Student: The target is a YqeG family HAD IIIA-type phosphatase from Candidatus Bipolaricaulota.

Target sequence: MRDDRRGSGGAVRCLRPDLIVRSIHDLDYDALHRQGVLALLYDLENTLCRWRDWQLDARTRALLRRLQDQGLRIAVLTNARVPPQHPLVLEMEELGIPVVASARKPFRQSFRRTLALLGVSPAQAAMIGDQVLTDVLGGRRAGMYTVLVEPVAHDESRPTKVNRWVERRLGWRIPAA

Starting minibinder: MPKLTPEELEEFRENLGDVLSPEELREIRKEESPETRREILRGLGRQVFGYSEEKTEKFLALYQ

Modelled complex:
């Protein structure tokens, strides 16, 4: 054994993402689909948009529409307290994308509810987010595929050393694609 | 270090049990350095459970 990343894959399994990418735009969605993923649960802040800046840019909007056109089911699962009448929520509703706000990740209830809304089993879903202790932990405990992304903006109001620790221990690098 | 009330002890156990199994906690204690273990627990306290810094330190003391 020459590499802790390879030899201790079970050290803290509940905190270990299945995949690390720089952004949602670098993720190979075709590969996820071939693995049996039919549904995507996205974190909102620092994953689909900047923290506290609840709006989608054109590139992200185009991505979500393209994934839906390919038959993937999409939901947003966020701890943010987004009002139901906020323009983001209305836009997502127009796209047919449920927004589960105030989710209290990593607790299991919101993951189970979101999976039920999408009509998929945990094994058919991926949780995609930027926080190890909420997105990865919650997704893995729910039995989902987990993807850790870099925050859209590195100016986070709550720095978490656990994300940085996971990145260093797993040898996180930018996917070449 | 302040002593834990029975209410604090019960709350800490319930909240931690909702996010980590006993097996996962045992793995963290066994396989991670003391510093890494403290950072994981601090993150749970501050980020997930919403504890103050002071309450998080009580929480860490229980599970060090």
């Amino acid at each position: 054994m020459r590499d802790d990343r390879r030899g201790s894959g079970g050290a803290v399994r509940c905190l270990r993402p299945d995949l690390i990418v720089r952004s949602i735009h670098d993720l190979d969605y075709d590969a996820l689909h071939r693995q049996g993923v039919l549904a995507l649960l996205y974190d909102l802040e620092n994953t689909l948009c900047r923290w506290r800046d609840w709006q989608l840019d054109a590139r992200t909007r185009a991505l979500l529409r393209r994934l839906q056109d390919q038959g993937l089911r999409i939901a947003v699962l966020t701890n943010a307290r987004v009002p139901p009448q906020h323009p983001l929520v209305l836009e997502m509703e127009e796209l047919g994308i449920p927004v589960v706000a105030s989710a209290r990740k990593p607790f299991r209830q919101s993951f189970r509810r979101t999976l039920a809304l999408l009509g998929v089993s945990p094994a058919q879903a991926a949780m995609i987010g930027d926080q190890v202790l909420t997105d990865v932990l919650g997704g893995r405990r729910a039995g989902m595929y987990t993807v850790l992304v870099e925050p859209v903006a590195h100016d986070e109001s709550r720095p978490t050393k656990v994300n940085r620790w996971v990145e260093r221990r797993l040898g996180w690098r930018i996917p070449a694609a | 270090m302040p002593k834990l009330t029975p209410e604090e002890l019960e709350e800490f156990r319930e909240n931690l049990g909702d996010v980590l199994s006993p097996e996962e906690l045992r793995e963290i204690r066994k396989e991670e350095s003391p510093e890494t273990r403290r950072e994981i627990l601090r993150g749970l306290g501050r980020q997930v459970f919403g504890y103050s810094e002071e309450k998080t330190e009580k929480f860490l003391a229980l599970y060090q």

Every structure and outcome here comes from prediction, and none is measured.

In the first round, what do the binder substitutions E24Q and F49Y do to affinity? E24 rests against target C14 and forms a salt bridge with target R141, while F49 lies against target F107.

Tutor: They sharply reduce predicted affinity, leaving no reliable placement for the binder. Removing the charge or adding a hydroxyl could be responsible, and this round cannot separate them.

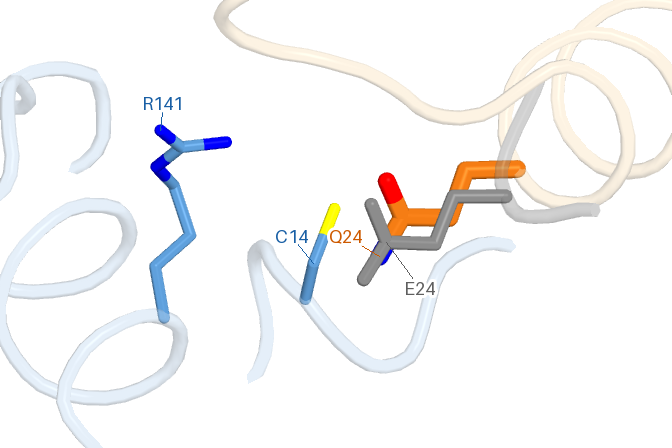
E24Q beside C14 and R141, with the old side chain gray, the new one orange and target residues blue. These views use one predicted model apiece and draw its polar contacts as dashes; some don't hold up in repeat predictions, and the text doesn't count them.

Student: I28 contacts target V12, and Q47 hydrogen-bonds to target Q131. If the running best acquires I28L and Q47A, which way does binding move?

Tutor: Far downward, by prediction, again without a dependable pose. Alanine cannot make that hydrogen bond, but leucine's different branching might also matter.

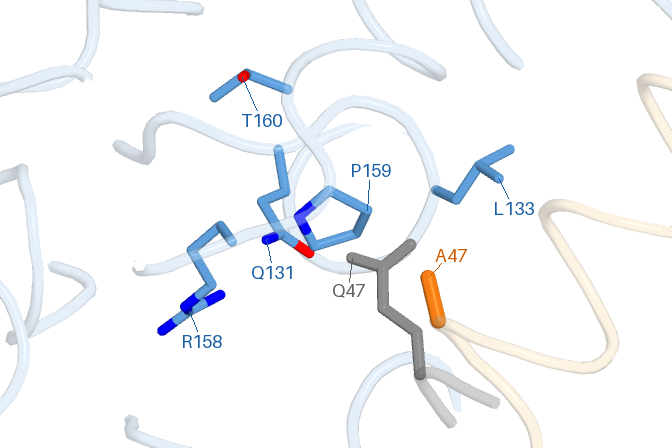
Q47A with target Q131, L133, R158, P159 and T160.

Student: E32, in a loop, touches target V12. What's the outcome of E32L?

Tutor: No meaningful predicted shift, so it is not kept. Leucine meets target D4, V12 and W165, and binder S33 and T36 gain hydrogen bonds to D4. Extra contacts need not mean a better design.

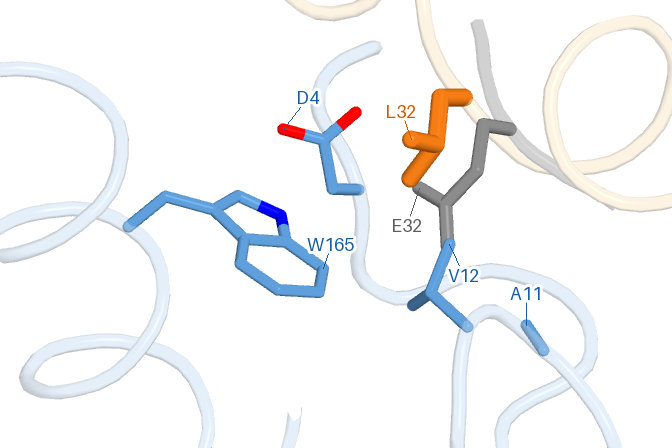
E32L with target D4, A11, V12 and W165.

Student: Back to E24, with its contacts to target C14 and R141. How does E24L alone affect recognition?

Tutor: Predicted recognition suffers badly, and no convincing complex forms. An oily side chain is probably a poor neighbour for the positively charged R141.

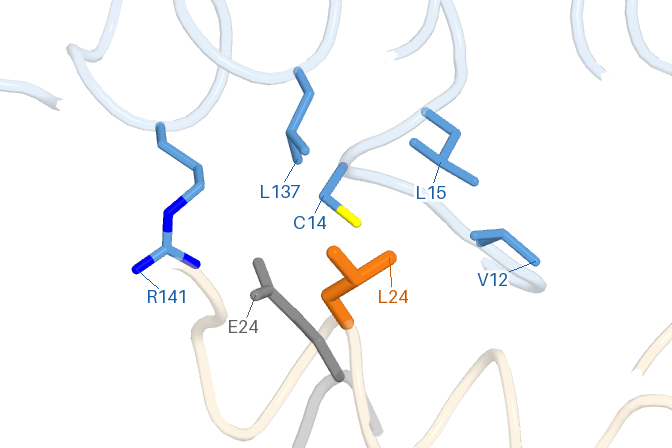
E24L overlaid on the earlier design's pose, with target V12, C14, L15, L137 and R141.

Student: What does E24D, at that same site, do to binding?

Tutor: It strengthens predicted binding and becomes the running best. D24 keeps the C14 contact without the salt bridge. Binder L20 now meets target L137, and binder E27 forms a salt bridge and hydrogen bond with target R13, although Q47 loses its bond to target Q131. Perhaps the shorter acid lets the second helix settle better while keeping negative charge near R141.

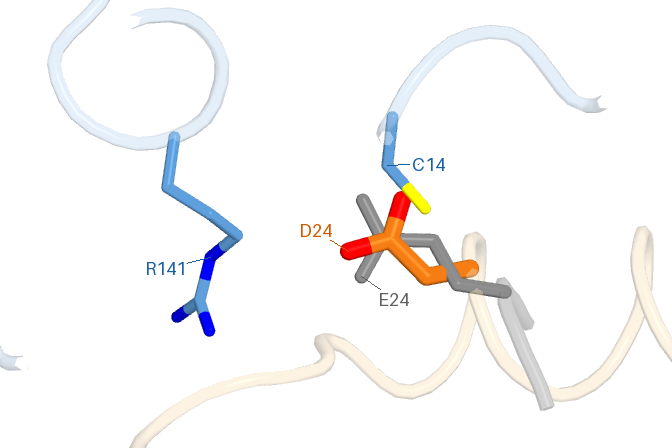
E24D with target C14 and R141.

Student: D24 now leans on target C14. Is the D24I variant worse than the running best?

Tutor: Yes, it is predicted to be far worse, with no trustworthy pose. Together with the leucine result, that suggests this position disfavours hydrophobic side chains.

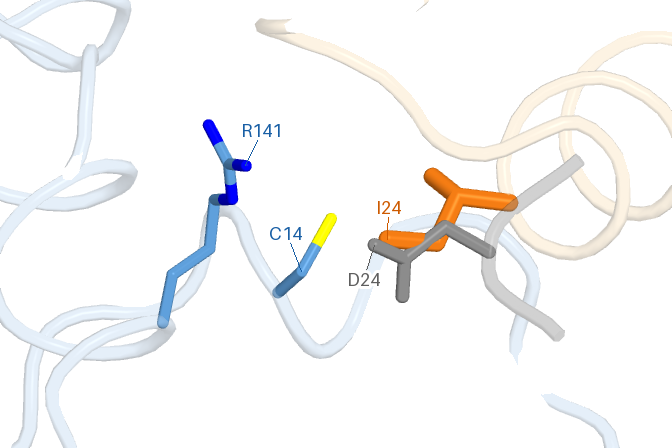
D24I with target C14 and R141.

Student: D18 touches target F107, and its backbone bonds to target R141. D24 meets target C14, and E39 grazes target K161 and V162. What do D18L, D24E and E39D do to affinity?

Tutor: They greatly reduce the computed affinity. L18 keeps F107 but loses the backbone bond, and D39 remains peripheral. E24 recovers its R141 salt bridge, while binder E27 loses its own with target R13. Undoing E24D may contribute, but no substitution is isolated.

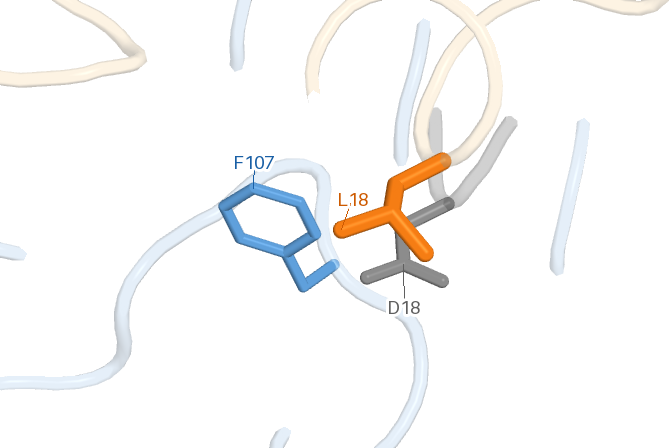
D18L with target F107.

Student: I40 sits against target L15, and Q47 brushes target Q131, L133, P159 and T160. Where would I40L and Q47H move binding?

Tutor: Downward, the prediction says. L40 still meets L15, and H47 settles against target P159 and V162. These contacts don't explain the decline.

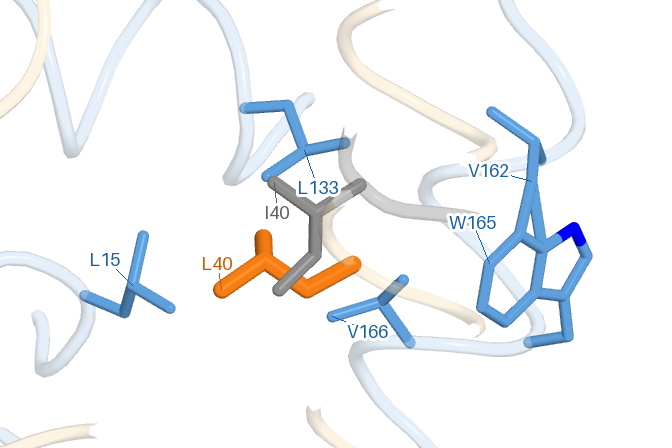
I40L with target L15, L133, V162, W165 and V166.

Student: And what's the outcome of Q47Y alone, replacing that lightly engaged glutamine?

Tutor: No meaningful predicted shift, and Q47 stays. Tyrosine lies against target R158 and P159, so there seems to be room for a ring, but little reward.

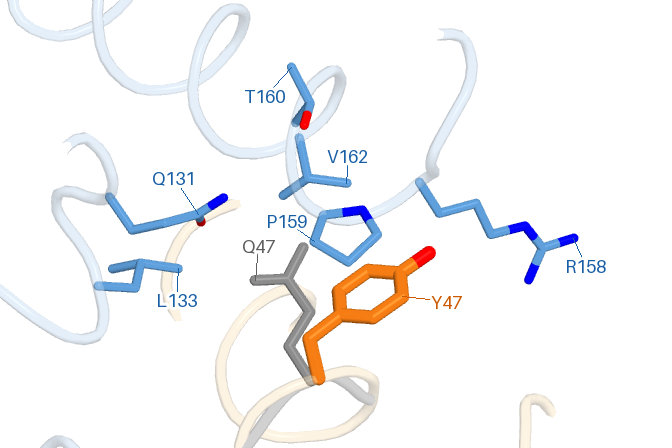
Q47Y with target Q131, L133, R158, P159, T160 and V162.

Student: F49 contacts target F107. How does F49W affect recognition?

Tutor: Modelled recognition suffers greatly. Tryptophan still reaches F107, so the contact alone doesn't explain it. The larger ring system may fit poorly there or disturb the binder's own core.

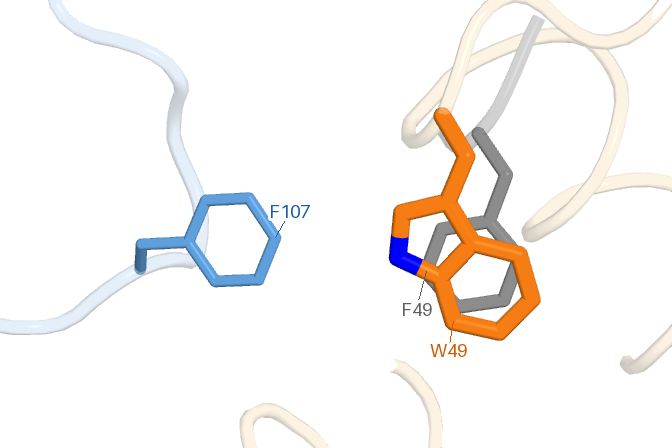
F49W with target F107.

Student: Neither F12 nor E53 has lasting contact with the target. What do F12I and E53K do to binding?

Tutor: They strengthen predicted binding, and both enter the running best. Neither new residue engages the target. However, binder N15 gains target F107, and the backbones of binder G17 and D18 bond to target R141 and R108, respectively. Binder V19 loses its R141 bond, and L20 its hold on target L137. The effect is presumably indirect, perhaps a repositioning of the first helix, and either substitution could be responsible.

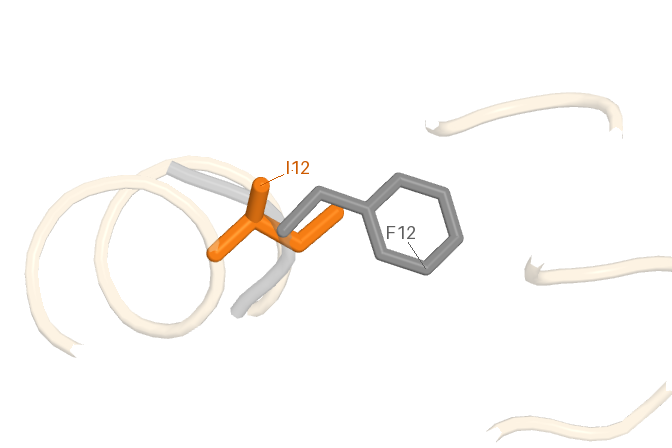
F12I, with no target residue near enough to draw.

Student: E31, in a loop, has no persistent target contact at this point. Is the E31N variant worse than the running best?

Tutor: Yes, it is predicted to be worse. N31 just skims target G10. Binder V19 and D24 engage target R141, but G17 lets go of it, and D18 loses its hydrogen bonds to target R108. A loop substitution apparently can unsettle distant contacts.

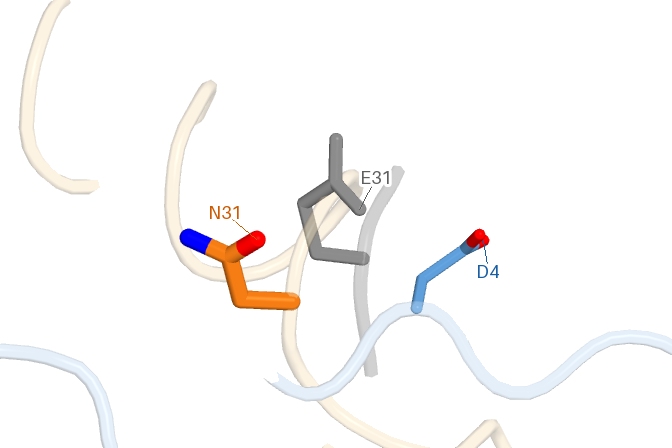
E31N with target D4.

Student: E39 now forms a salt bridge with target K161, while E10 and R46 have no steady partners on the target. What do E10K, E39A and R46F do to affinity?

Tutor: They raise predicted affinity, and all three are carried forward. A39 nestles against target W165, while K10 and F46 remain out of steady contact. Binder T36 leaves W165, and E32 leaves target V12. A methyl group plausibly suits the tryptophan ring, and alanine favours helices, but the credit belongs to the set.

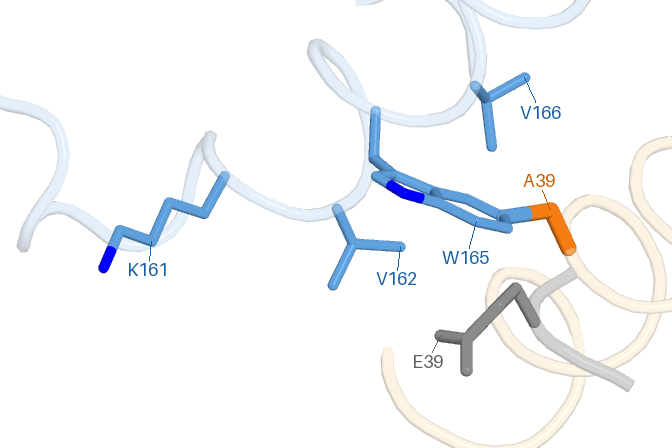
E39A with target K161, V162, W165 and V166.

Student: L44 only grazes target L133 and L137. With L44N, which way would binding move?

Tutor: Steeply downward in the prediction, with no credible bound arrangement. Asparagine probably suits those leucines poorly and may weaken the binder's third helix. Light contact does not make a residue dispensable.

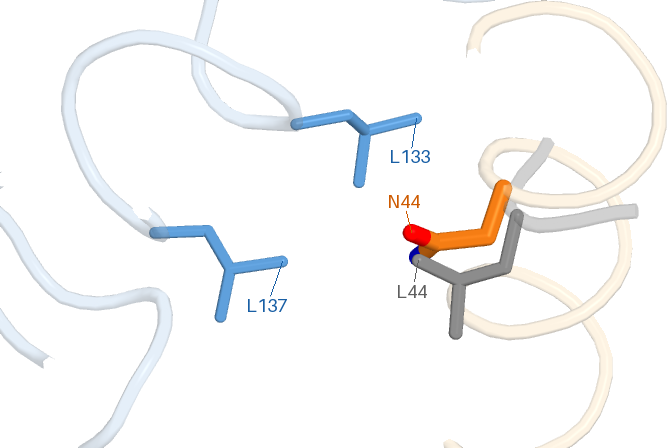
L44N with target L133 and L137.

Student: D18 now touches target F107, forms a salt bridge and hydrogen bonds with target R108, and bonds to target R141. D24 meets target C14, and F49 meets F107. What's the outcome of D18E, D24E and F49M?

Tutor: A large predicted reduction. E18 keeps F107 and R141 but loses R108 entirely. E24 bridges to R141, M49 makes no steady contact, and binder N15 also leaves F107. Charge alone seems insufficient, since the longer acid misses R108, though any of the three could drive the loss.

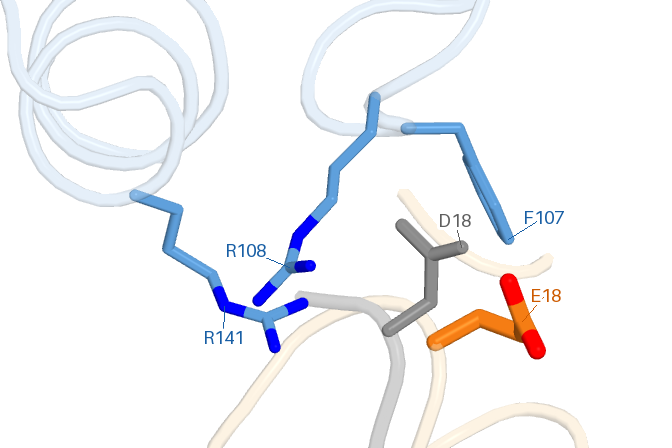
D18E with target F107, R108 and R141.

Student: L20 lightly touches target C14, L137 and R141. E27 lies along target R13 and bonds to its backbone. How do L20R and E27D affect recognition?

Tutor: Predicted recognition suffers severely, and the binder's placement becomes uncertain. Arginine might be repelled by R141, or aspartate might be too short to reach the R13 backbone.

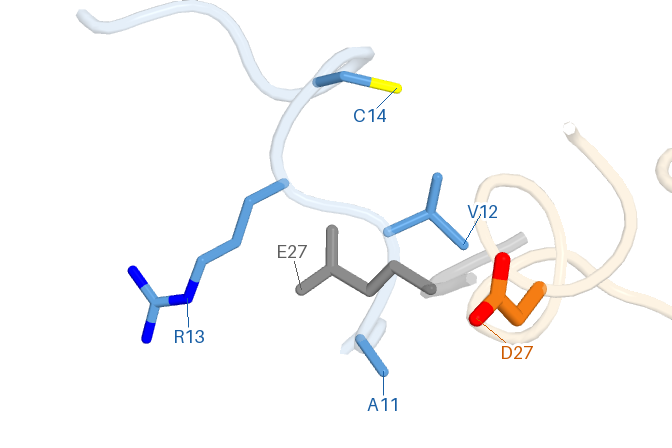
E27D overlaid on the earlier design's pose, with target A11, V12, R13 and C14.

Student: S21, in a loop, makes only glancing contact with target R141. What does S21D do to binding?

Tutor: It weakens computed binding. D21 forms no salt bridge with R141. Binder V19 regains its backbone bond there, but D18 loses hydrogen bonds and packing with target R108. As with E31N, loosening that grip may be the cost.

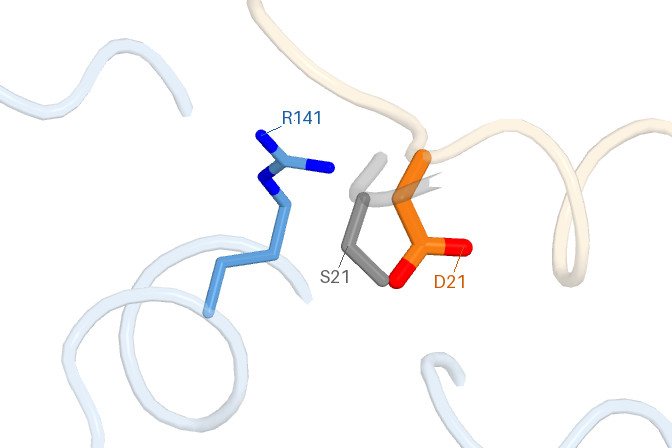
S21D with target R141.

Student: L20 skims target C14, L137 and R141, E31 skims target A11 and V12, and I40 presses on target V12 and L15. Is the variant with L20I, E31K and I40A worse than the running best?

Tutor: Yes, far worse by prediction. I20 meets C14, K31 has no steady contact, and A40 hardly reaches target L15 and V166. Binder E27 and Q47 lose their hydrogen bonds to target R13 and Q131. Alanine may underfill a hydrophobic patch, though the other substitutions could contribute.

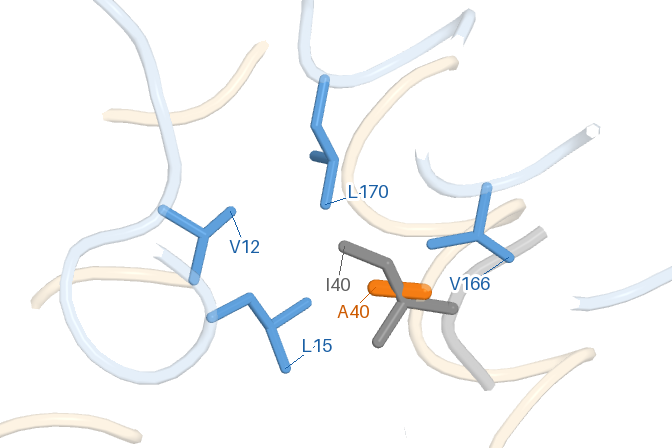
I40A with target V12, L15, V166 and L170.

Student: Which design is best overall?

Tutor: The one carrying E10K, F12I, E24D, E39A, R46F and E53K. It is predicted to bind far better than the start, with a confidently modelled interface.

Final sequence: MPKLTPEELKEIRENLGDVLSPEDLREIRKEESPETRRAILRGLGFQVFGYSKEKTEKFLALYQ

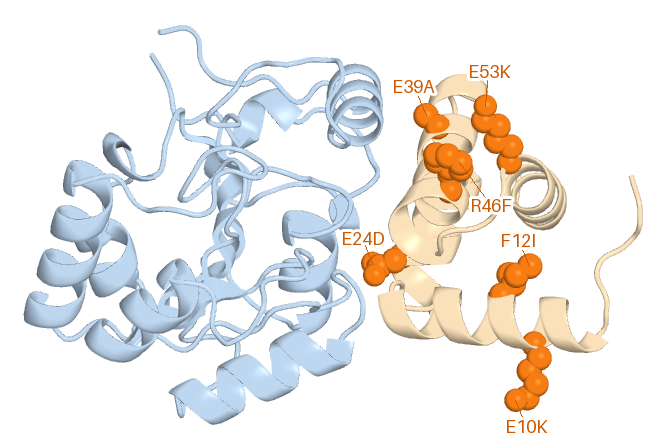
The final complex, with the target pale blue, the binder pale orange and side chains that differ from the start as orange spheres.

Student: So what does this target want from a binder?

Tutor: The predictions favour a binder that surrounds target P106, F107 and L133 with N15, V19, V48 and F49, keeping phenylalanine at 49. They favour acids of particular lengths: aspartate at 18 for target R108, aspartate at 24 beside target C14, and glutamate at 27 for target R13. The backbone of binder G17 and D18 holds target R141.

Along the third helix, the favoured design has isoleucine at 40 against target V12 and L15, leucine at 44, and alanine at 39 against target W165. Binder E35 and T36 engage target R169, and Q47 bonds to target Q131, though tyrosine does about as well there. Several of these preferences rest on combined substitutions or modelled contacts alone.

The predictions argue against hydrophobic residues at 24, tryptophan at 49, asparagine at 44, and loop substitutions that loosen D18 from R108.